Student: What chemical problem does this site on a Steroidobacteraceae transcription factor zinc-finger domain-containing protein pose?

Tutor: It is rich in arginine, with hydrophobic side chains and strand backbone in between, so a binder must accommodate charge, nonpolar surface and hydrogen-bonding groups together. Every structure and outcome here is computed rather than measured.

Student: The target is: MKCPVCKTPELRPTMIEELLPAMGCEQCKGSLVGLLYYRHWAEHHKPPSDASGPASVAELPADSTSALRCPKCERIMTKYRLSGTVANRLDVCSICDEAWLDGGEWQLLEQLQLSDKLPAVFTDAWQRKIRTESSERMRQEILRRDIGAEDAGKVETIRTWLSGHPAKSMILTYLYRD

The starting binder, with 69 residues, is: MSEFEELFEENREEFEELVDILEAQGYGPEAILAYLQNHFDIPDEYLDELEPEVEAYMRRRRRRRRRRR

Modelled complex:
Amino acid sequence: MKCPVCKTPELRPTMIEELLPAMGCEQCKGSLVGLLYYRHWAEHHKPPSDASGPASVAELPADSTSALRCPKCERIMTKYRLSGTVANRLDVCSICDEAWLDGGEWQLLEQLQLSDKLPAVFTDAWQRKIRTESSERMRQEILRRDIGAEDAGKVETIRTWLSGHPAKSMILTYLYRD
Amino acid sequence: MSEFEELFEENREEFEELVDILEAQGYGPEAILAYLQNHFDIPDEYLDELEPEVEAYMRRRRRRRRRRR
Repeated sequence: MKCPVCKTPELRPTMIEELLPAMGCEQCKGSLVGLLYYRHWAEHHKPPSDASGPASVAELPADSTSALRCPKCERIMTKYRLSGTVANRLDVCSICDEAWLDGGEWQLLEQLQLSDKLPAVFTDAWQRKIRTESSERMRQEILRRDIGAEDAGKVETIRTWLSGHPAKSMILTYLYRD
Repeated sequence: MSEFEELFEENREEFEELVDILEAQGYGPEAILAYLQNHFDIPDEYLDELEPEVEAYMRRRRRRRRRRR
């Protein structure tokens, strides 16, 4: 099996946390993890300690934006975001049930407290939640930039007040006319 | 022009390349849309804009394969 990022190096057997088998690239430090082995590992281990040490490896550049091919079957792998607070993604081959982690991303998973929750991350519901949170954060940031933090805060207060309000549409219509 | 239209036009070549590869690998339209949404971080609110663009490209692609100049 060849590294999907570096192309030429052969992947070599390795262990994550001394107990999770993986295939690693010595050049980029990425790892291919069998999700069957991962699920067995997750069932028999408590969540990692909440060590919140510096994420020096998680400070690596965002992983490749290009499509990566599965080292086993050559099909393009699907990218899944980990959270709305980081840009990092994991690549998954659903045919081979393998996940590719760029170097340092296992440690990032531990810091995000996701190392035992990958099956949830790989769901449409999780991805929709992340996208919704990211879009709302971006809209709030643009608003703060455009009208200032104080006025943006007033807008958010009004949004909370109107959430679920039976007269929301009428109220907004009256506000727009002025 | 919508925010999605700008994203799509800026990345049109990559969108089309990914569609070609995924279709050749036997993925159906629904799976292709899900892949593209995850790859480009497209919000759910733009799926109604993404789906027609992908379908139109797939139709144009099939017509070009079957026709000669």

How does binding shift, if at all, with Asp41Glu and Pro43Phe in the binder?

Tutor: It is predicted to shift downward. The binder's loop residue Asp41 rests against target Arg81, while Pro43 grazes target Arg131 and Ser135. The variant has no reliable pose, so contacts cannot explain the loss. The starting design remains the baseline.

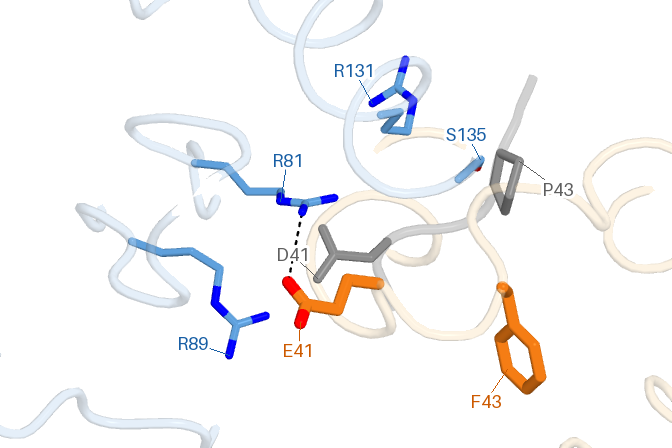
Asp41Glu and Pro43Phe near target Arg81, Arg89, Arg131 and Ser135, with old side chains gray, new ones orange and target residues blue. In every panel, a dashed line is a polar contact in that particular model; the discussion ignores those that don't recur across predictions.

Student: Does the variant with Ala34Lys, Asn38Gln and Ala56Arg retain less affinity than the baseline?

Tutor: No, it is predicted to hold far more, and becomes the baseline. In helix 2, Lys34 forms a salt bridge with target Asp124, where alanine had no lasting contact. Gln38 trades asparagine's hydrogen bond to target Arg131 for bonds to the backbone of Lys79 and, through its own backbone, to Arg89. Position 56 stays off the interface. Longer reach in helix 2 plausibly helps, but no substitution is isolated.

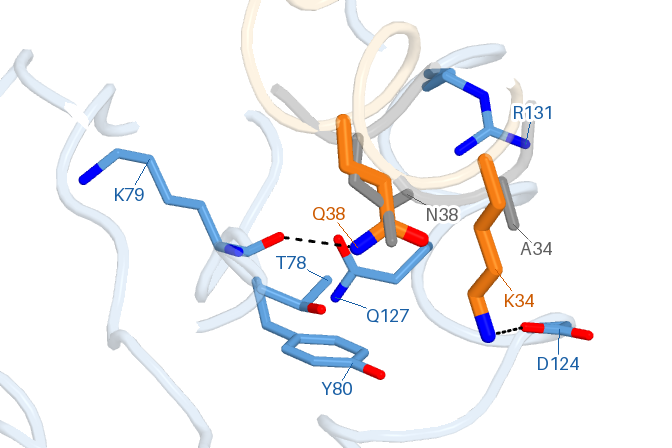
Asn38Gln and Ala34Lys near target Lys79, Tyr80, Asp124 and Arg131.

Student: Is it true that Tyr35Thr leaves binding unaffected?

Tutor: No, predicted binding rises, and Thr35 is kept. Tyrosine in helix 2 lies against target Ile76 and Thr78, whereas threonine only brushes them. Meanwhile, binder Leu18 gains packing on Ile76, and binder Tyr27 hydrogen-bonds to that residue's backbone. Removing the ring may let its neighbours settle closer.

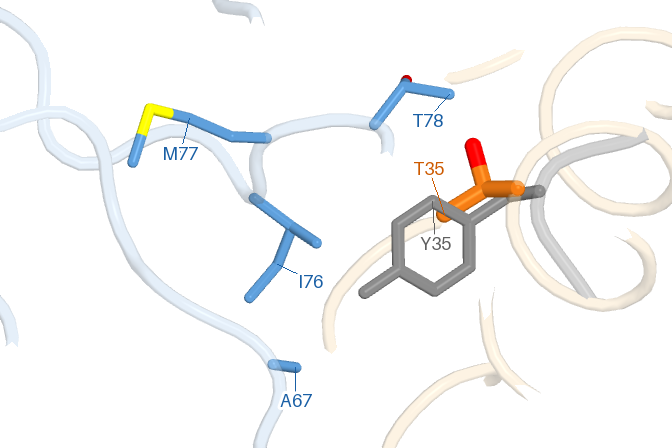
Tyr35Thr beside target Ile76, Met77 and Thr78.

Student: Evaluate Gln25Asn, Tyr27Gly and Asp41Met: better binder, worse or equivalent?

Tutor: Far worse in the prediction, with no dependable pose. Gln25, in helix 1, hydrogen-bonds to the backbone of target Glu74 and Ile76, and both it and the loop's Tyr27 lie against target Arg75. Shortening one and stripping the other probably loosens that grip, though removing the charge at 41, near target Arg81 and Arg89, may contribute.

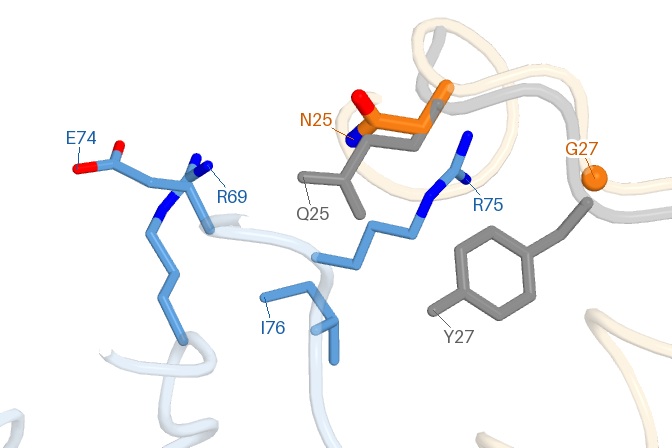
Gln25Asn and Tyr27Gly, laid onto the earlier design's pose, near target Glu74, Arg75 and Ile76.

Student: How does binding shift with Leu22Arg, Tyr27Lys and Glu45Gln?

Tutor: Sharply downward, by prediction, and the placement becomes uncertain. Leu22 in helix 1 covers target Ile76, Tyr27 leans on target Arg75, and Glu45 in helix 3 pairs with target Arg139. Adding positive charges and removing a negative one plausibly clashes with this basic surface, but the effects cannot be separated.

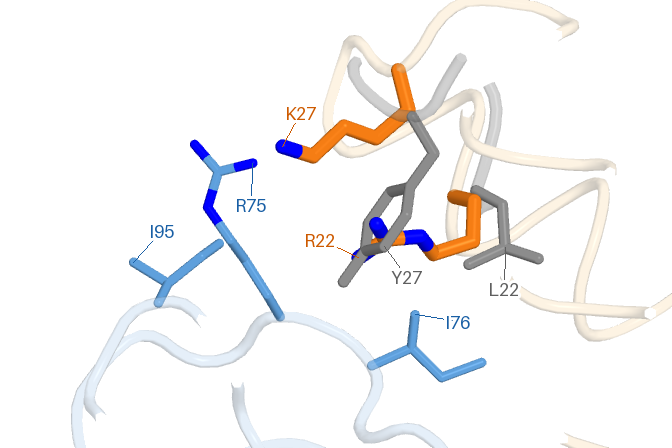
Tyr27Lys and Leu22Arg near target Arg75, Ile76 and Ile95.

Student: Does the present baseline retain less affinity with Asp41Glu and Pro43Phe?

Tutor: No, it is predicted to hold more, and both are carried forward. Asp41 only skims target Arg81 and Arg89, while the longer glutamate forms salt bridges with them. Pro43 hardly meets target Ser135, while phenylalanine lies across Ser134, Ser135 and Met138. Binder Thr35 also gains a hydrogen bond to target Thr78.

Student: Why does the same pair behave differently on the starting design?

Tutor: Perhaps the intervening changes in helix 2 position the loop so that these larger side chains fit.

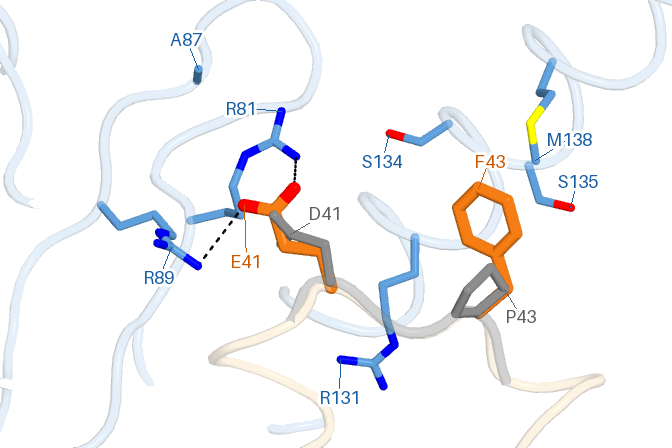
Asp41Glu and Pro43Phe near target Arg81, Arg89, Ser134, Ser135 and Met138.

Student: Is it true that Thr35Gln with Phe40Tyr leaves binding unaffected?

Tutor: No, predicted binding drops steeply, and no trustworthy pose emerges. Thr35 hydrogen-bonds to target Thr78, while Phe40, also in helix 2, has no persistent target contact. Glutamine might crowd the interface, or the added hydroxyl might disturb the binder's fold.

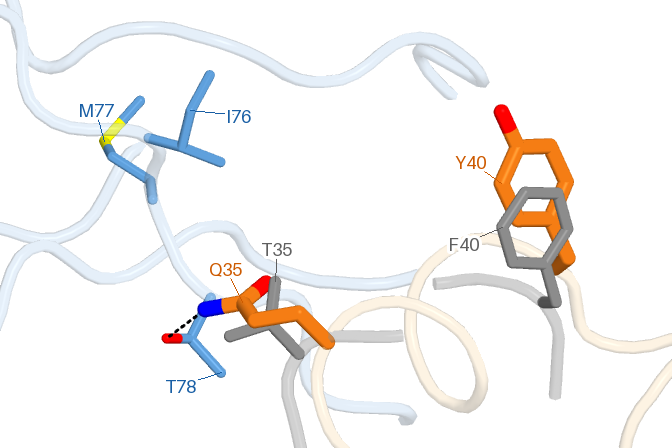
Thr35Gln and Phe40Tyr with target Ile76, Met77 and Thr78.

Student: Evaluate Leu47Glu: better, worse or equivalent?

Tutor: A worse binder, as modelled. Leu47 in helix 3 has no regular contact with the target, and glutamate adds a salt bridge to target Arg131. However, binder Phe43 loses its packing on target Ser134 and Ser135, and binder Gln38 comes off target Thr78. The new charge pair seems not to repay that rearrangement.

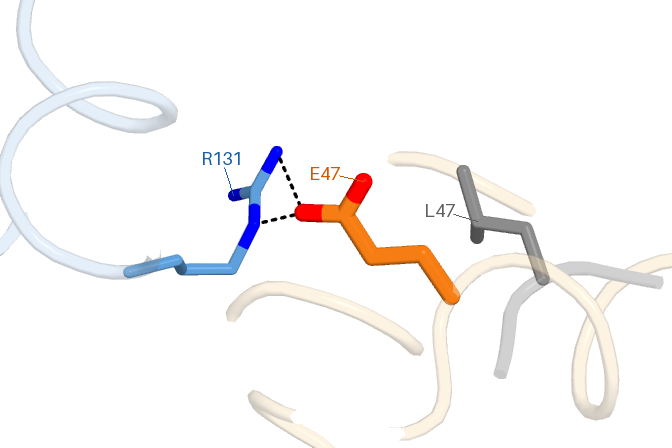
Leu47Glu beside target Arg131.

Student: How does binding shift with Ser2Asn and Thr35Gln?

Tutor: Far downward, in the prediction. Position 2, at the binder's tip, is off the interface either way. Gln35 keeps the hydrogen bond to target Thr78 and packs against it, but binder Gln38 loses its own packing there, and binder Lys34 loses a hydrogen bond to target Tyr80. The longer side chain may displace its neighbours.

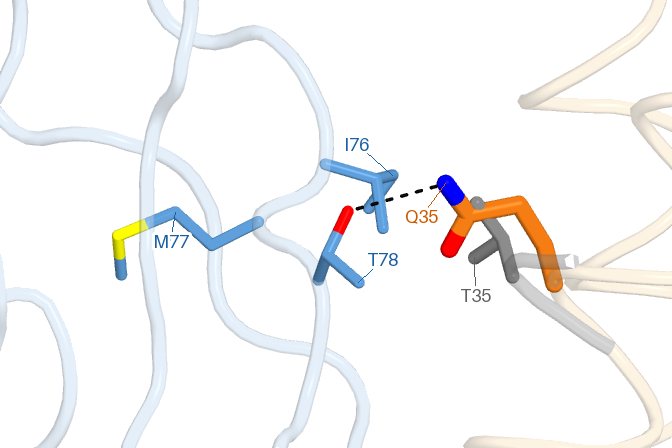
Thr35Gln near target Ile76, Met77 and Thr78.

Student: Does the variant with Ala24Asp, Thr35Gln and Leu47Glu retain less affinity?

Tutor: Yes, far less is predicted, with no well-defined pose. Of the residues replaced, only Thr35 steadily touches the target, at Thr78; Ala24 in helix 1 and Leu47 do not. Simply adding acids to face a basic target appears insufficient.

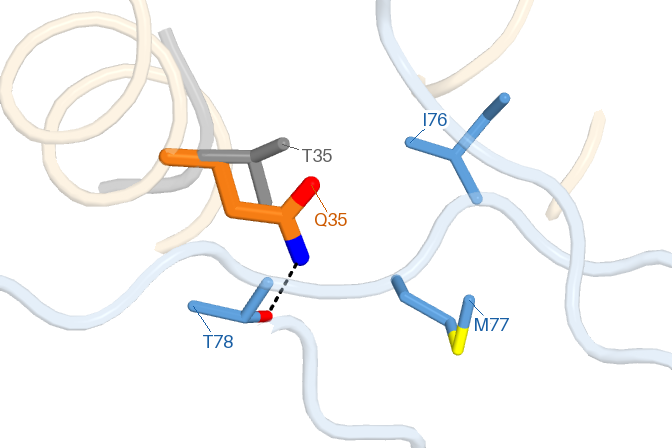
Thr35Gln with target Ile76, Met77 and Thr78.

Student: Is it true that Thr35Gln alone leaves binding unaffected?

Tutor: No, predicted binding falls sharply, and the pose is again unreliable. This isolates the substitution: giving up the threonine that bonds to target Thr78 is enough for a large loss. Since threonine also outperforms tyrosine on an earlier baseline, the position probably suits a compact side chain.

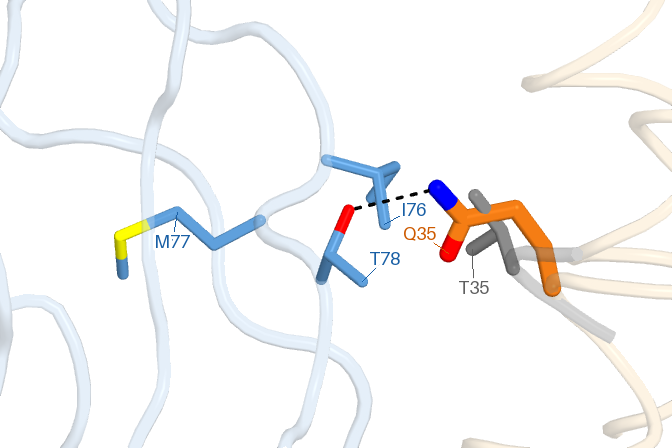
Thr35Gln beside target Ile76, Met77 and Thr78.

Student: Evaluate Glu3Val: better, worse or equivalent?

Tutor: About equivalent, as computed, so the baseline stands. Glu3, early in helix 1, only grazes target Met138 and Ile142, and valine makes no lasting contact. There is apparently little to lose.

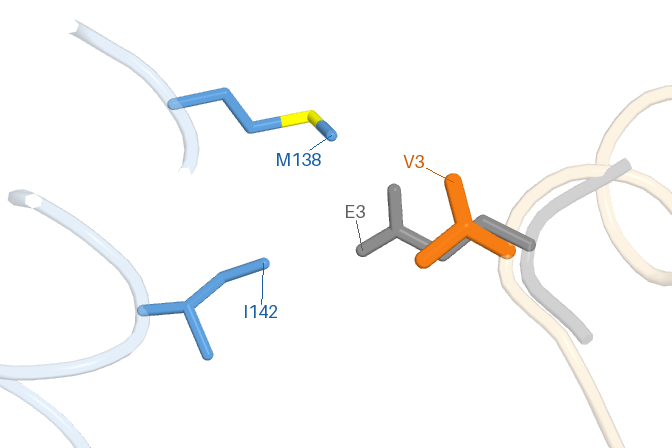
Glu3Val near target Met138 and Ile142.

Student: How does binding shift with Thr35Gln, Leu47Glu and Pro52Arg?

Tutor: It is predicted to shift downward. Gln35 bonds to target Thr78, Glu47 pairs with target Arg131, and position 52 in helix 3 remains out of contact. But binder Tyr27, Lys34 and Gln38 lose interactions with target Ile76, Tyr80 and Thr78, respectively. Binder Glu3 gains a salt bridge to target Arg145, though the contacts do not clearly explain why the loss is milder than with Thr35Gln alone.

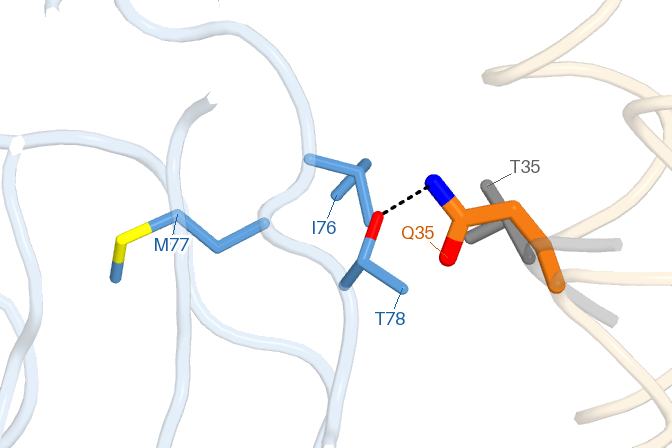
Thr35Gln among target Ile76, Met77 and Thr78.

Student: Does the variant with just Thr35Gln and Leu47Glu retain less affinity than the baseline?

Tutor: Yes, much less, by prediction. Gln35 packs on target Thr78 but now bonds to the backbone of Met77, and Glu47 finds no steady partner. Binder Lys34 loses its hydrogen bond to target Tyr80, and binder Gln38 its bond to the backbone of target Lys79. Again, glutamine seems to unseat helix 2.

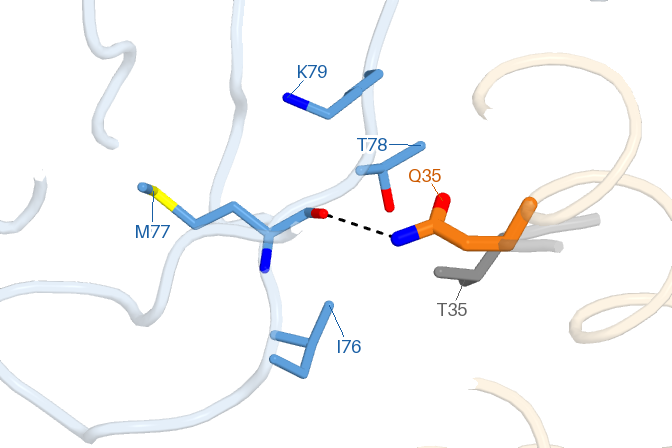
Thr35Gln near target Ile76, Met77, Thr78 and Lys79.

Student: Is it true that Glu3Val, Gly26Val and Glu45Leu leave binding unaffected?

Tutor: No, a large drop is predicted. Leu45 packs on target Met138 and Ile142, but gives up glutamate's salt bridge to Arg139 and hydrogen bond to Ser135. Binder Glu41 also loses its salt bridge to target Arg81, and binder Phe43 slips off Ser134 and Ser135. Position 26 merely brushes target Arg75 either way, though valine may strain that loop. Glu3Val alone changes little, so suspicion falls on the other two.

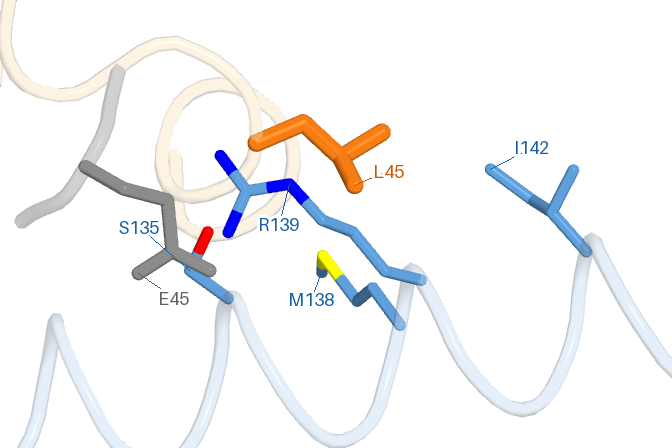
Glu45Leu, with the old binder laid onto the new pose, near target Ser135, Met138, Arg139 and Ile142.

Student: Which design is best overall?

Tutor: The one carrying Ala34Lys, Tyr35Thr, Asn38Gln, Asp41Glu, Pro43Phe and Ala56Arg. It is predicted to bind far better than the start, with a confidently modelled interface.

Its sequence is: MSEFEELFEENREEFEELVDILEAQGYGPEAILKTLQQHFEIFDEYLDELEPEVERYMRRRRRRRRRRR

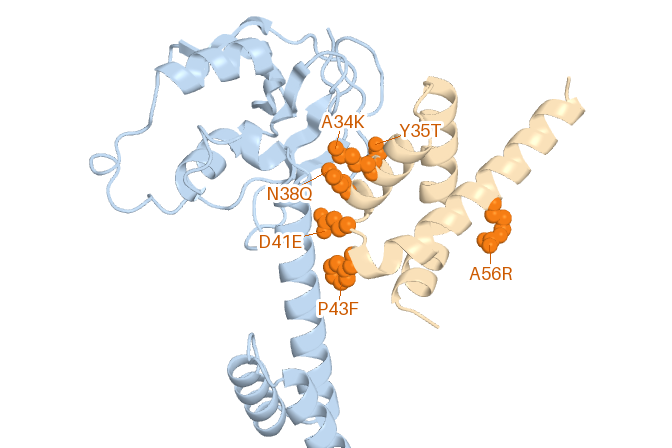
The final complex, with the target pale blue, the binder pale orange and side chains that differ from the start as orange spheres.

Student: What does this target want from a binder?

Tutor: The predictions favor hydrophobic Ile21 and Leu22 over target Ile76, with Gln25 and Tyr27 lying against target Arg75 and hydrogen-bonding to the nearby backbone. In helix 2, they favor positive Lys34 for target Asp124 and Tyr80, small polar Thr35 for target Thr78, and Gln38 reaching the backbone of target Lys79. Once those are in place, they favor Glu41 between target Arg81 and Arg89, aromatic Phe43 by target Met138, and acidic Asp44 and Glu45 facing target Arg131 and Arg139.

They disfavor glutamine or tyrosine at binder position 35 and glutamate at 47. Variants that replace Tyr27 or Glu45 also fare badly, though always alongside other substitutions. Throughout, a new contact seems worthwhile only if the surrounding interface stays in place.